Sequence changes in a minibinder against a cupin domain

A phenylalanine on one of the target's strands sat at the heart of this binding site, with side chains from two binder helices gathered around its ring. The target was a cupin type-2 domain-containing protein from Micromonosporaceae, and its partner was a 94-residue minibinder. None of these binders was made or assayed, so every structure and outcome here is a prediction.

Target sequence: MDRGGFRRYDEPGFRTHNEPGPHTHTVPEVFCIFQGSGTIEINGARADRFTAGDVLLIEPGEDHHLISEGDEPLVFSWMHLLP

Starting binder sequence: RRIFKGEEEPGIDSPEEKEELKRRLAEALGISPDKIEIDENVKILAELADLLIDFIRKYVRENPEVKGKEAEEDSFLQELVEILSKNFGITIKQ

Predicted structure:
Amino acid sequence: MDRGGFRRYDEPGFRTHNEPGPHTHTVPEVFCIFQGSGTIEINGARADRFTAGDVLLIEPGEDHHLISEGDEPLVFSWMHLLP
Amino acid sequence: RRIFKGEEEPGIDSPEEKEELKRRLAEALGISPDKIEIDENVKILAELADLLIDFIRKYVRENPEVKGKEAEEDSFLQELVEILSKNFGITIKQ
């Protein structure tokens, strides 16, 4: 069964899961970017940029954080892909 | 890790592909396809469309009272409709 949700972050520069330590899952995760732009960090490194219309696939065990870097609120859905 | 870029990947672009997307969205939302219009000048990433439809199906499954509702009758659907129109050229008519 998939778990998922919908997120909106109004503040520029917001970094998802900004608590100490890695943010990882044991299953794949998908982000659908509906609004905004920014950078995804993977395993402590800036990996790629994203904008509205993009889909991001996160492999199991990858430490990941989305950083809002645009002028618009960051809006996306997230979904954990279960077997 | 992989990022599918809307501007760089194969997408839903042709009239035929857009009619199919309307049908899939309408089925997920429980409305007539005639209520959905897609801007002829936009291209939509196929993976995003697939995942959007899966997300809508999940939302309706978890909130069965929303099936067939007009967008203004559910605050989440209203926000989704506005985002689809603003960012993807997808209009859901009343």
């Amino acid at each position: 069964m998939d778990r998922g949700g919908f997120r909106r972050y109004d503040e520029p520069g917001f970094r998802t899961h900004n608590e100490p330590g890695p943010h990882t899952h044991t299953v794949p995760e998908v982000f659908c970017i509906f609004q905004g732009s920014g950078t995804i960090e993977i395993n402590g490194a800036r990996a790629d940029r994203f904008t509205a219309g993009d889909v991001l696939l996160i492999e199991p065990g990858e430490d990941h954080h989305l950083i809002s870097e645009g002028d618009e609120p960051l809006v996306f859905s997230w979904m954990h892909l279960l077997p | 890790r992989r990022i599918f870029k809307g501007e760089e990947e194969p997408g839903i672009d042709s009239p035929e592909e857009k009619e199919e997307l309307k049908r899939r969205l309408a089925e997920a939302l429980g409305i007539s396809p005639d209520k959905i219009e897609i801007d002829e000048n936009v291209k939509i990433l196929a993976e995003l469309a697939d995942l959007l439809i899966d997300f809508i199906r999940k939302y309706v499954r978890e909130n069965p009272e929303v099936k067939g509702k007009e967008a203004e009758e559910d605050s989440f659907l209203q926000e989704l409709v506005e985002i689809l129109s603003k960012n993807f050229g997808i209009t859901i008519k009343q």

That phenylalanine was F34. The binder's second and third helices covered it and the nearby target residues F6, C32, V55 and V75, while the binder's N-terminal loop ran alongside the target strand carrying D54 to L57. Each trial made one or more substitutions in the best design so far and was compared with that design.

Trial 1. K5G removed a side chain from the binder's N-terminal loop, where the lysine had formed a salt bridge with target D54 and a hydrogen bond to the backbone of target R49. The substitution was predicted to be deleterious, and K5 stayed. The variant could not be placed reliably on the target. Glycine may have made the loop too flexible to lie along the target strand.

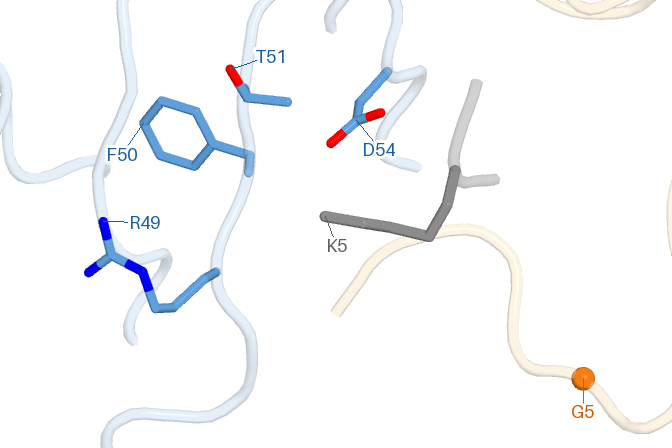
K5G, overlaid on the earlier pose near target R49 and D54, with the old side chain in gray, the new residue in orange and target residues in blue. Dashes in these pictures mark polar contacts in a single prediction; the discussion ignores those that don't recur across predictions.

Trial 2. R2V changed a binder loop residue whose backbone was hydrogen-bonded to that of target L57. The variant came out behind in the prediction and was dropped. No dependable binding arrangement emerged. Valine can make the same backbone bond, so that contact alone did not explain the result.

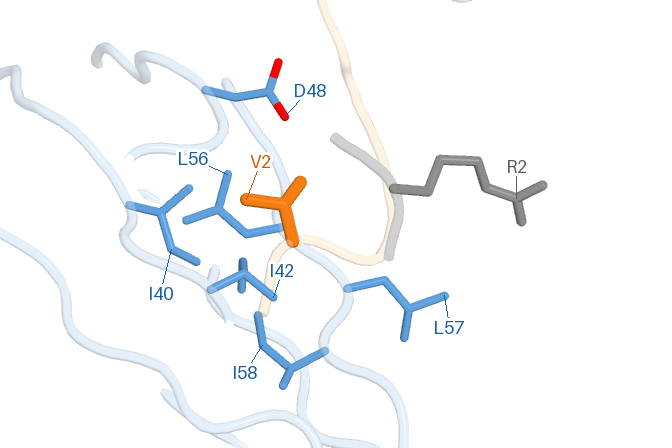
R2V, overlaid on the earlier pose near target I42, D48 and L57.

Trial 3. L48F put an aromatic ring on the binder's second helix, where leucine had rested against target G53 and V55. The modelled interface improved, and F48 was carried forward. The ring kept both contacts and also reached target C32, I33 and F34, while binder F88 picked up target A52. The larger, flatter side chain probably covered hydrophobic surface that leucine could not span.

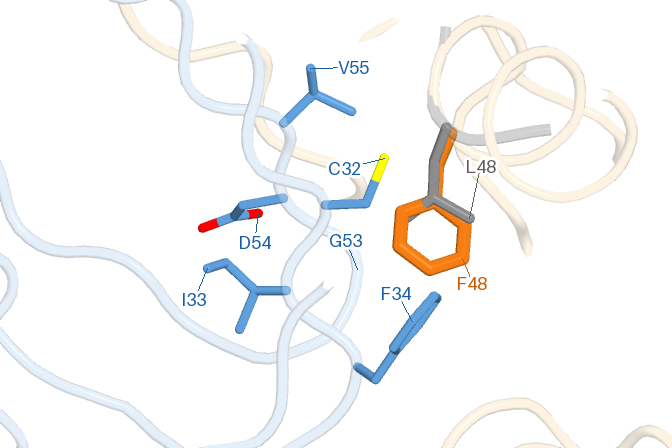
L48F among target C32, I33, F34, G53 and V55.

Trial 4. E79Q neutralized a glutamate on the binder's third helix that had lain against target F6 and R8 and formed a salt bridge with the arginine. This was predicted to impair binding severely, so E79 remained. The variant's position on the target was uncertain. Because glutamine is nearly the same size and shape as glutamate, the missing negative charge was the likeliest cause.

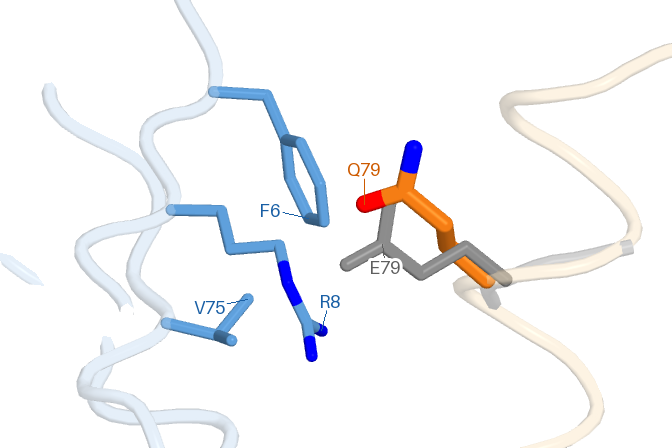
E79Q, overlaid on the earlier pose near target F6, R8 and V75.

Trial 5. E47K and K58M were made together on the binder's second helix. E47 had only grazed target V55, and K58 had made marginal contact with target D2 and G4. The pair was predicted to be beneficial, and both were kept. K47 remained at the fringe of V55, whereas M58 settled against target G4 and M79. That nonpolar packing offered a plausible explanation, but neither substitution was tried alone, so the credit could not be divided.

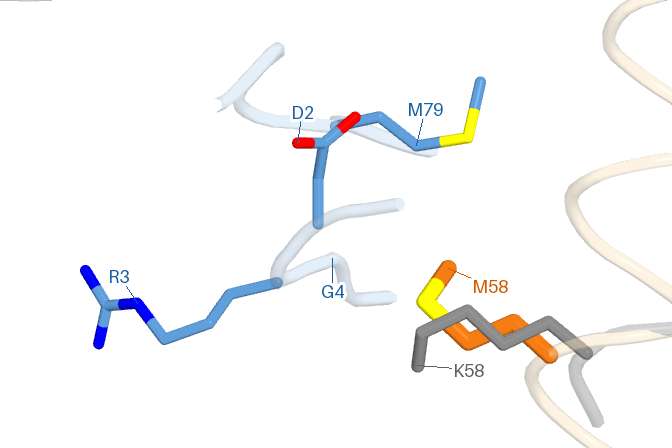
K58M beside target D2, R3, G4 and M79.

Trial 6. D54W replaced the binder's own D54, a second-helix residue that had just brushed target M1 and M79. The substitution was predicted to be neutral and was not adopted. Tryptophan lay against target M79, and binder F55 and I83 gained contacts with target F34 and Q35, respectively, but binder L51 lost target V30. The gains and the loss may have offset each other.

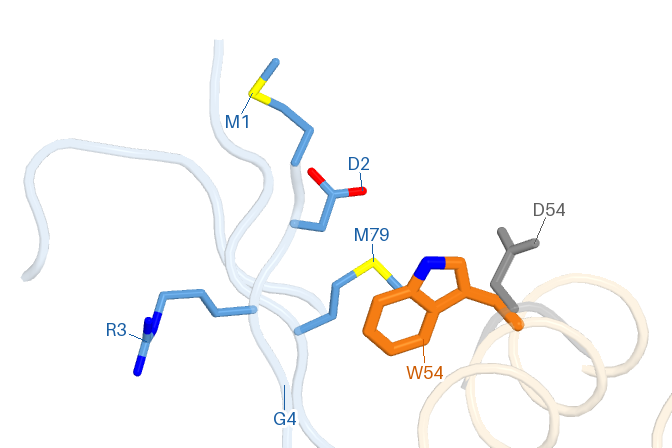
Binder D54W near target M1, G4 and M79.

Trial 7. F4Y added a hydroxyl to a binder loop residue that had both leaned on target V55 and paired with it through a backbone hydrogen bond. The variant came out level in the prediction, and F4 stayed. Tyrosine preserved both interactions, suggesting that the backbone and ring did the work and the hydroxyl added little.

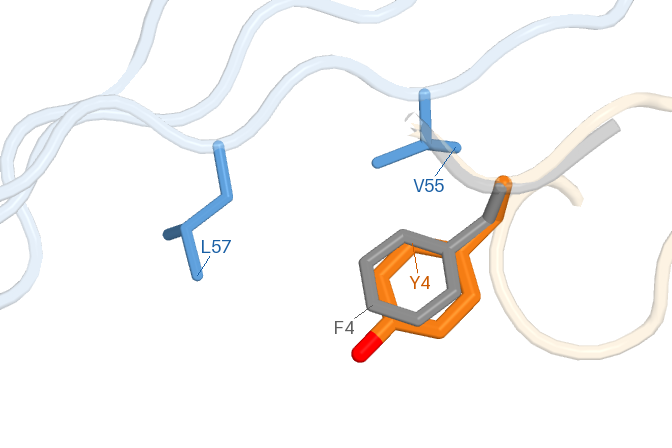
F4Y alongside target V55 and L57.

Trial 8. I3V shortened a binder loop side chain that had sat against target D48 and L56. This was predicted to be harmless but no help, so I3 was retained. Valine touched the same residues along with target D54, and binder K47 came to rest on target V55. Either branched, nonpolar side chain seemed adequate here.

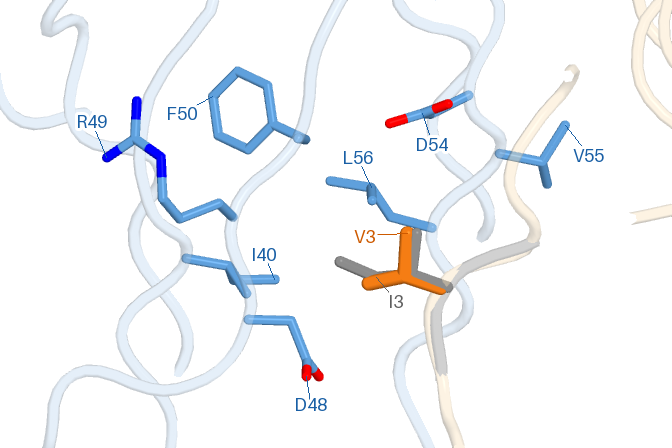
I3V next to target D48, D54 and L56.

Trial 9. L45W enlarged a binder residue in the loop before the second helix, where leucine had contacted target V55. The modelled interface deteriorated, and the substitution was discarded. Tryptophan still reached only V55. Its bulk found no new partner and may have been awkward for the loop to accommodate.

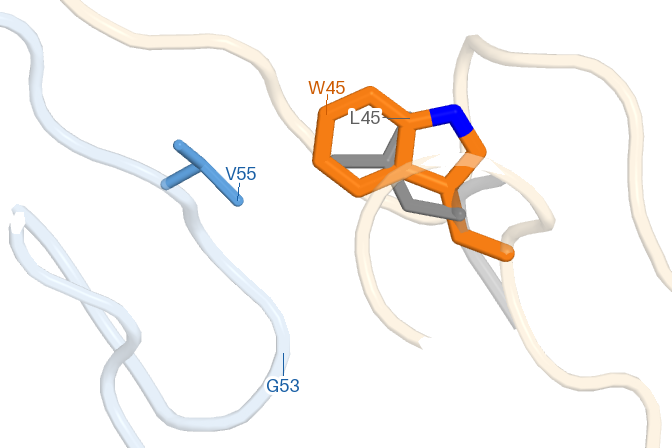
L45W near target G53 and V55.

Trial 10. K86R exchanged one positive side chain for another on the binder's third helix, where lysine had formed a salt bridge with target E72. Predicted binding was essentially unchanged, and K86 stayed. Arginine gave up the salt bridge and hydrogen-bonded to target Q35, apparently trading one polar interaction for another of similar value.

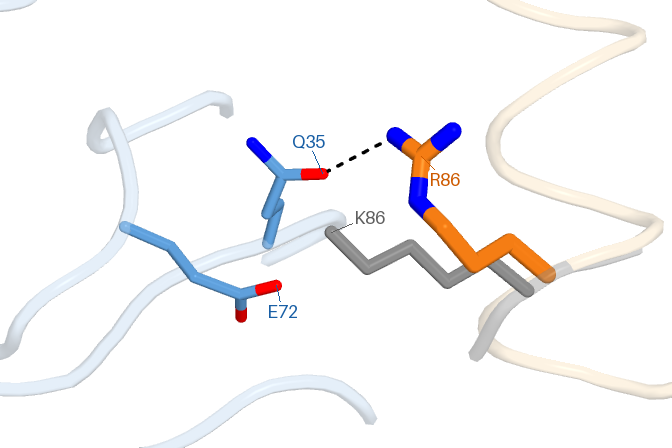
K86R with target Q35 and E72.

Trial 11. K5D reversed the charge of the binder lysine that had engaged target D54 and the backbone of target R49. The substitution was predicted to be neutral and was not carried forward. Aspartate lost those bonds and made only glancing contact with D54. The lysine's interactions therefore looked dispensable, at least in this design, which pointed toward backbone flexibility as the trouble with glycine in trial 1.

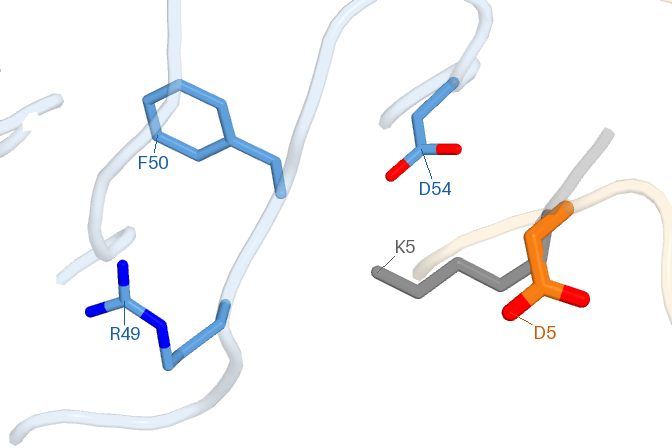
K5D near target R49, F50 and D54.

Trial 12. F48L restored the starting leucine where the binder's phenylalanine had spanned target C32, I33, F34, G53 and V55. The reversal was predicted to be harmful, so F48 remained. Leucine reached only G53 and V55, and new contacts between binder N87 and target Q35 did not make up the difference. As in trial 3, the ring's wider reach appeared to matter.

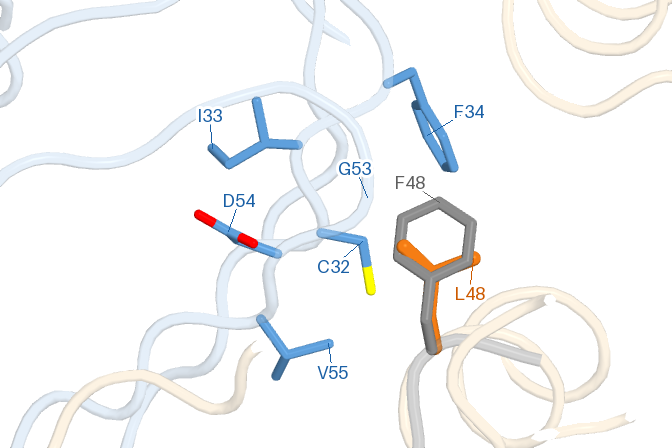
F48L among target C32, I33, F34, G53 and V55.

Trial 13. L52M altered a residue on the binder's second helix that had pressed against target F34. The variant came out ahead in the prediction and became the best design so far. Methionine had the same partner, but the binder's third helix gained contacts: L84 met target F34, I83 met target Q35, and N87 hydrogen-bonded to Q35. The unbranched, flexible side chain may have let the helices settle more comfortably around the ring.

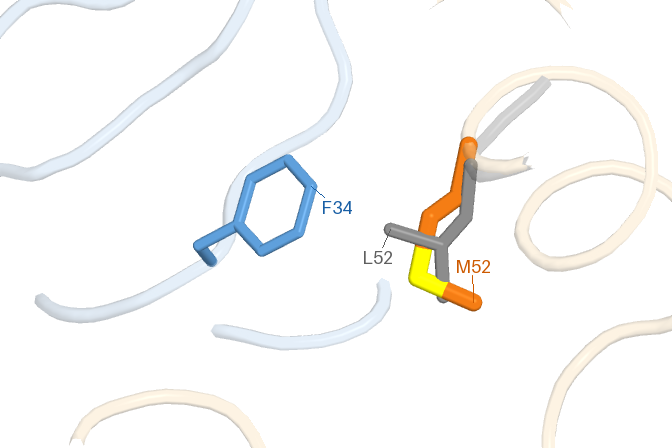
L52M beside target F34.

Trial 14. L45S put a small polar residue in place of the binder loop leucine that had rested on target V55. It was predicted to improve binding and was kept. Serine itself only skimmed target G53. Elsewhere, binder I3, F48 and E79 gained contacts with target F50, D54 and V75, respectively, while binder M58 lost target M79, and the new L84 contact and N87 hydrogen bond disappeared. Taken with the tryptophan result, this suggested that less bulk here let other parts of the binder seat better.

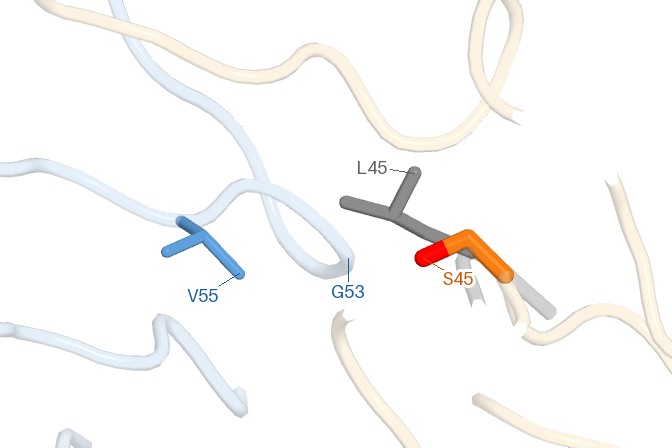
L45S near target G53 and V55.

Trial 15. I83T introduced a smaller, more polar side chain on the binder's third helix, where isoleucine had covered target F34 and V75. The modelled interface was about as good as before, and I83 stayed. Threonine kept both partners and added target Q35. Binder L84 and N87 gained packing, while binder F55 lost target M79 and binder K86 lost its hydrogen bond to Q35. Threonine's similar branching probably preserved enough of the fit.

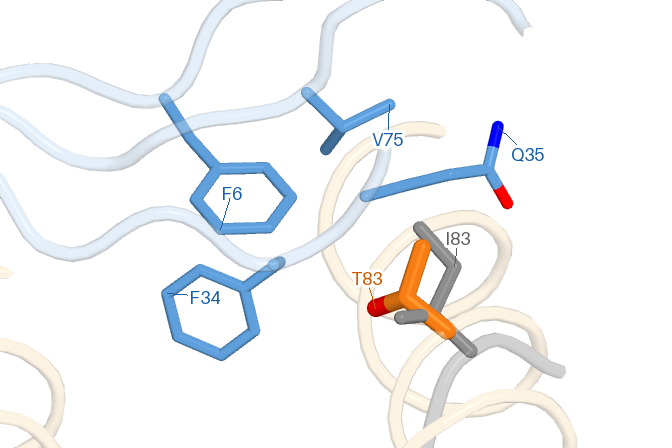
I83T among target F6, F34, Q35 and V75.

Trial 16. G6L gave a side chain to a binder loop glycine whose backbone had hydrogen-bonded to target D54. The variant came out even in the prediction and was set aside. Leucine kept the bond and touched target G53, but binder F48 lost its contact with target D54, and binder E7 came close to that same aspartate. Repulsion between the negative charges may have cancelled the added packing.

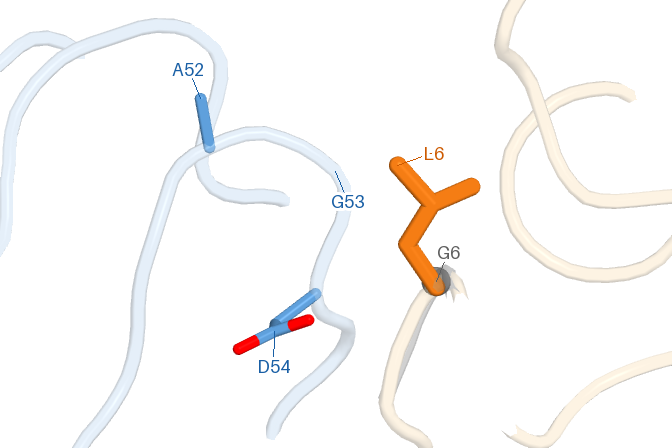
G6L beside target A52, G53 and D54.

The best design overall was the one from trial 14, carrying L45S, E47K, L48F, L52M and K58M. It came out far ahead of the starting binder in the prediction, and its interface was modelled with confidence.

Final binder sequence: RRIFKGEEEPGIDSPEEKEELKRRLAEALGISPDKIEIDENVKISAKFADLMIDFIRMYVRENPEVKGKEAEEDSFLQELVEILSKNFGITIKQ

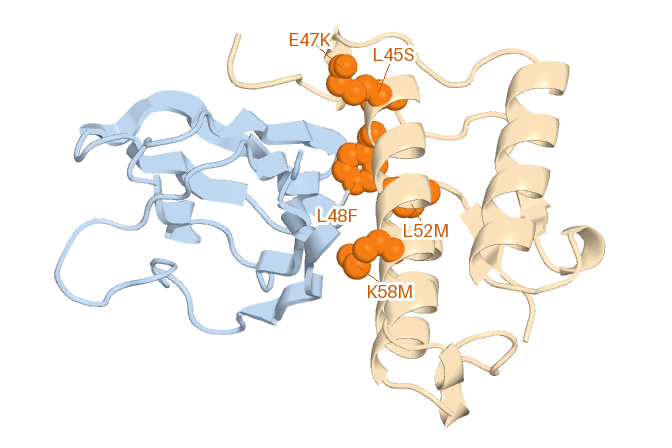
The final complex, with the target in pale blue, the binder in pale orange and the side chains that differ from the start as orange spheres.

Against this target, the predictions favored broad nonpolar coverage of the strands around F34. On the binder, that meant phenylalanine over leucine at position 48, reaching from target V55 across to C32 and F34, and methionine over leucine at 52. Binder L80, I83 and F88 completed the cover of F34, with threonine tolerated at 83, while binder L51 and F55 extended the patch toward target V30, F6 and M79. Methionine at binder position 58 and lysine at 47 were favored as a pair.

Among the charged contacts tried, the predictions depended most on a negative side chain at binder position 79, opposite target R8. The salt bridges from binder positions 5 and 86 could be given up with little predicted effect. The binder's N-terminal loop held target D54, V55 and L57 through backbone hydrogen bonds, and it accepted either isoleucine or valine at 3 and either phenylalanine or tyrosine at 4. At binder position 45, the small, polar serine did best. The choices to avoid in the binder, according to the predictions, were tryptophan at 45, glycine at 5, valine in place of arginine at 2, a return to leucine at 48 and, above all, neutralizing E79.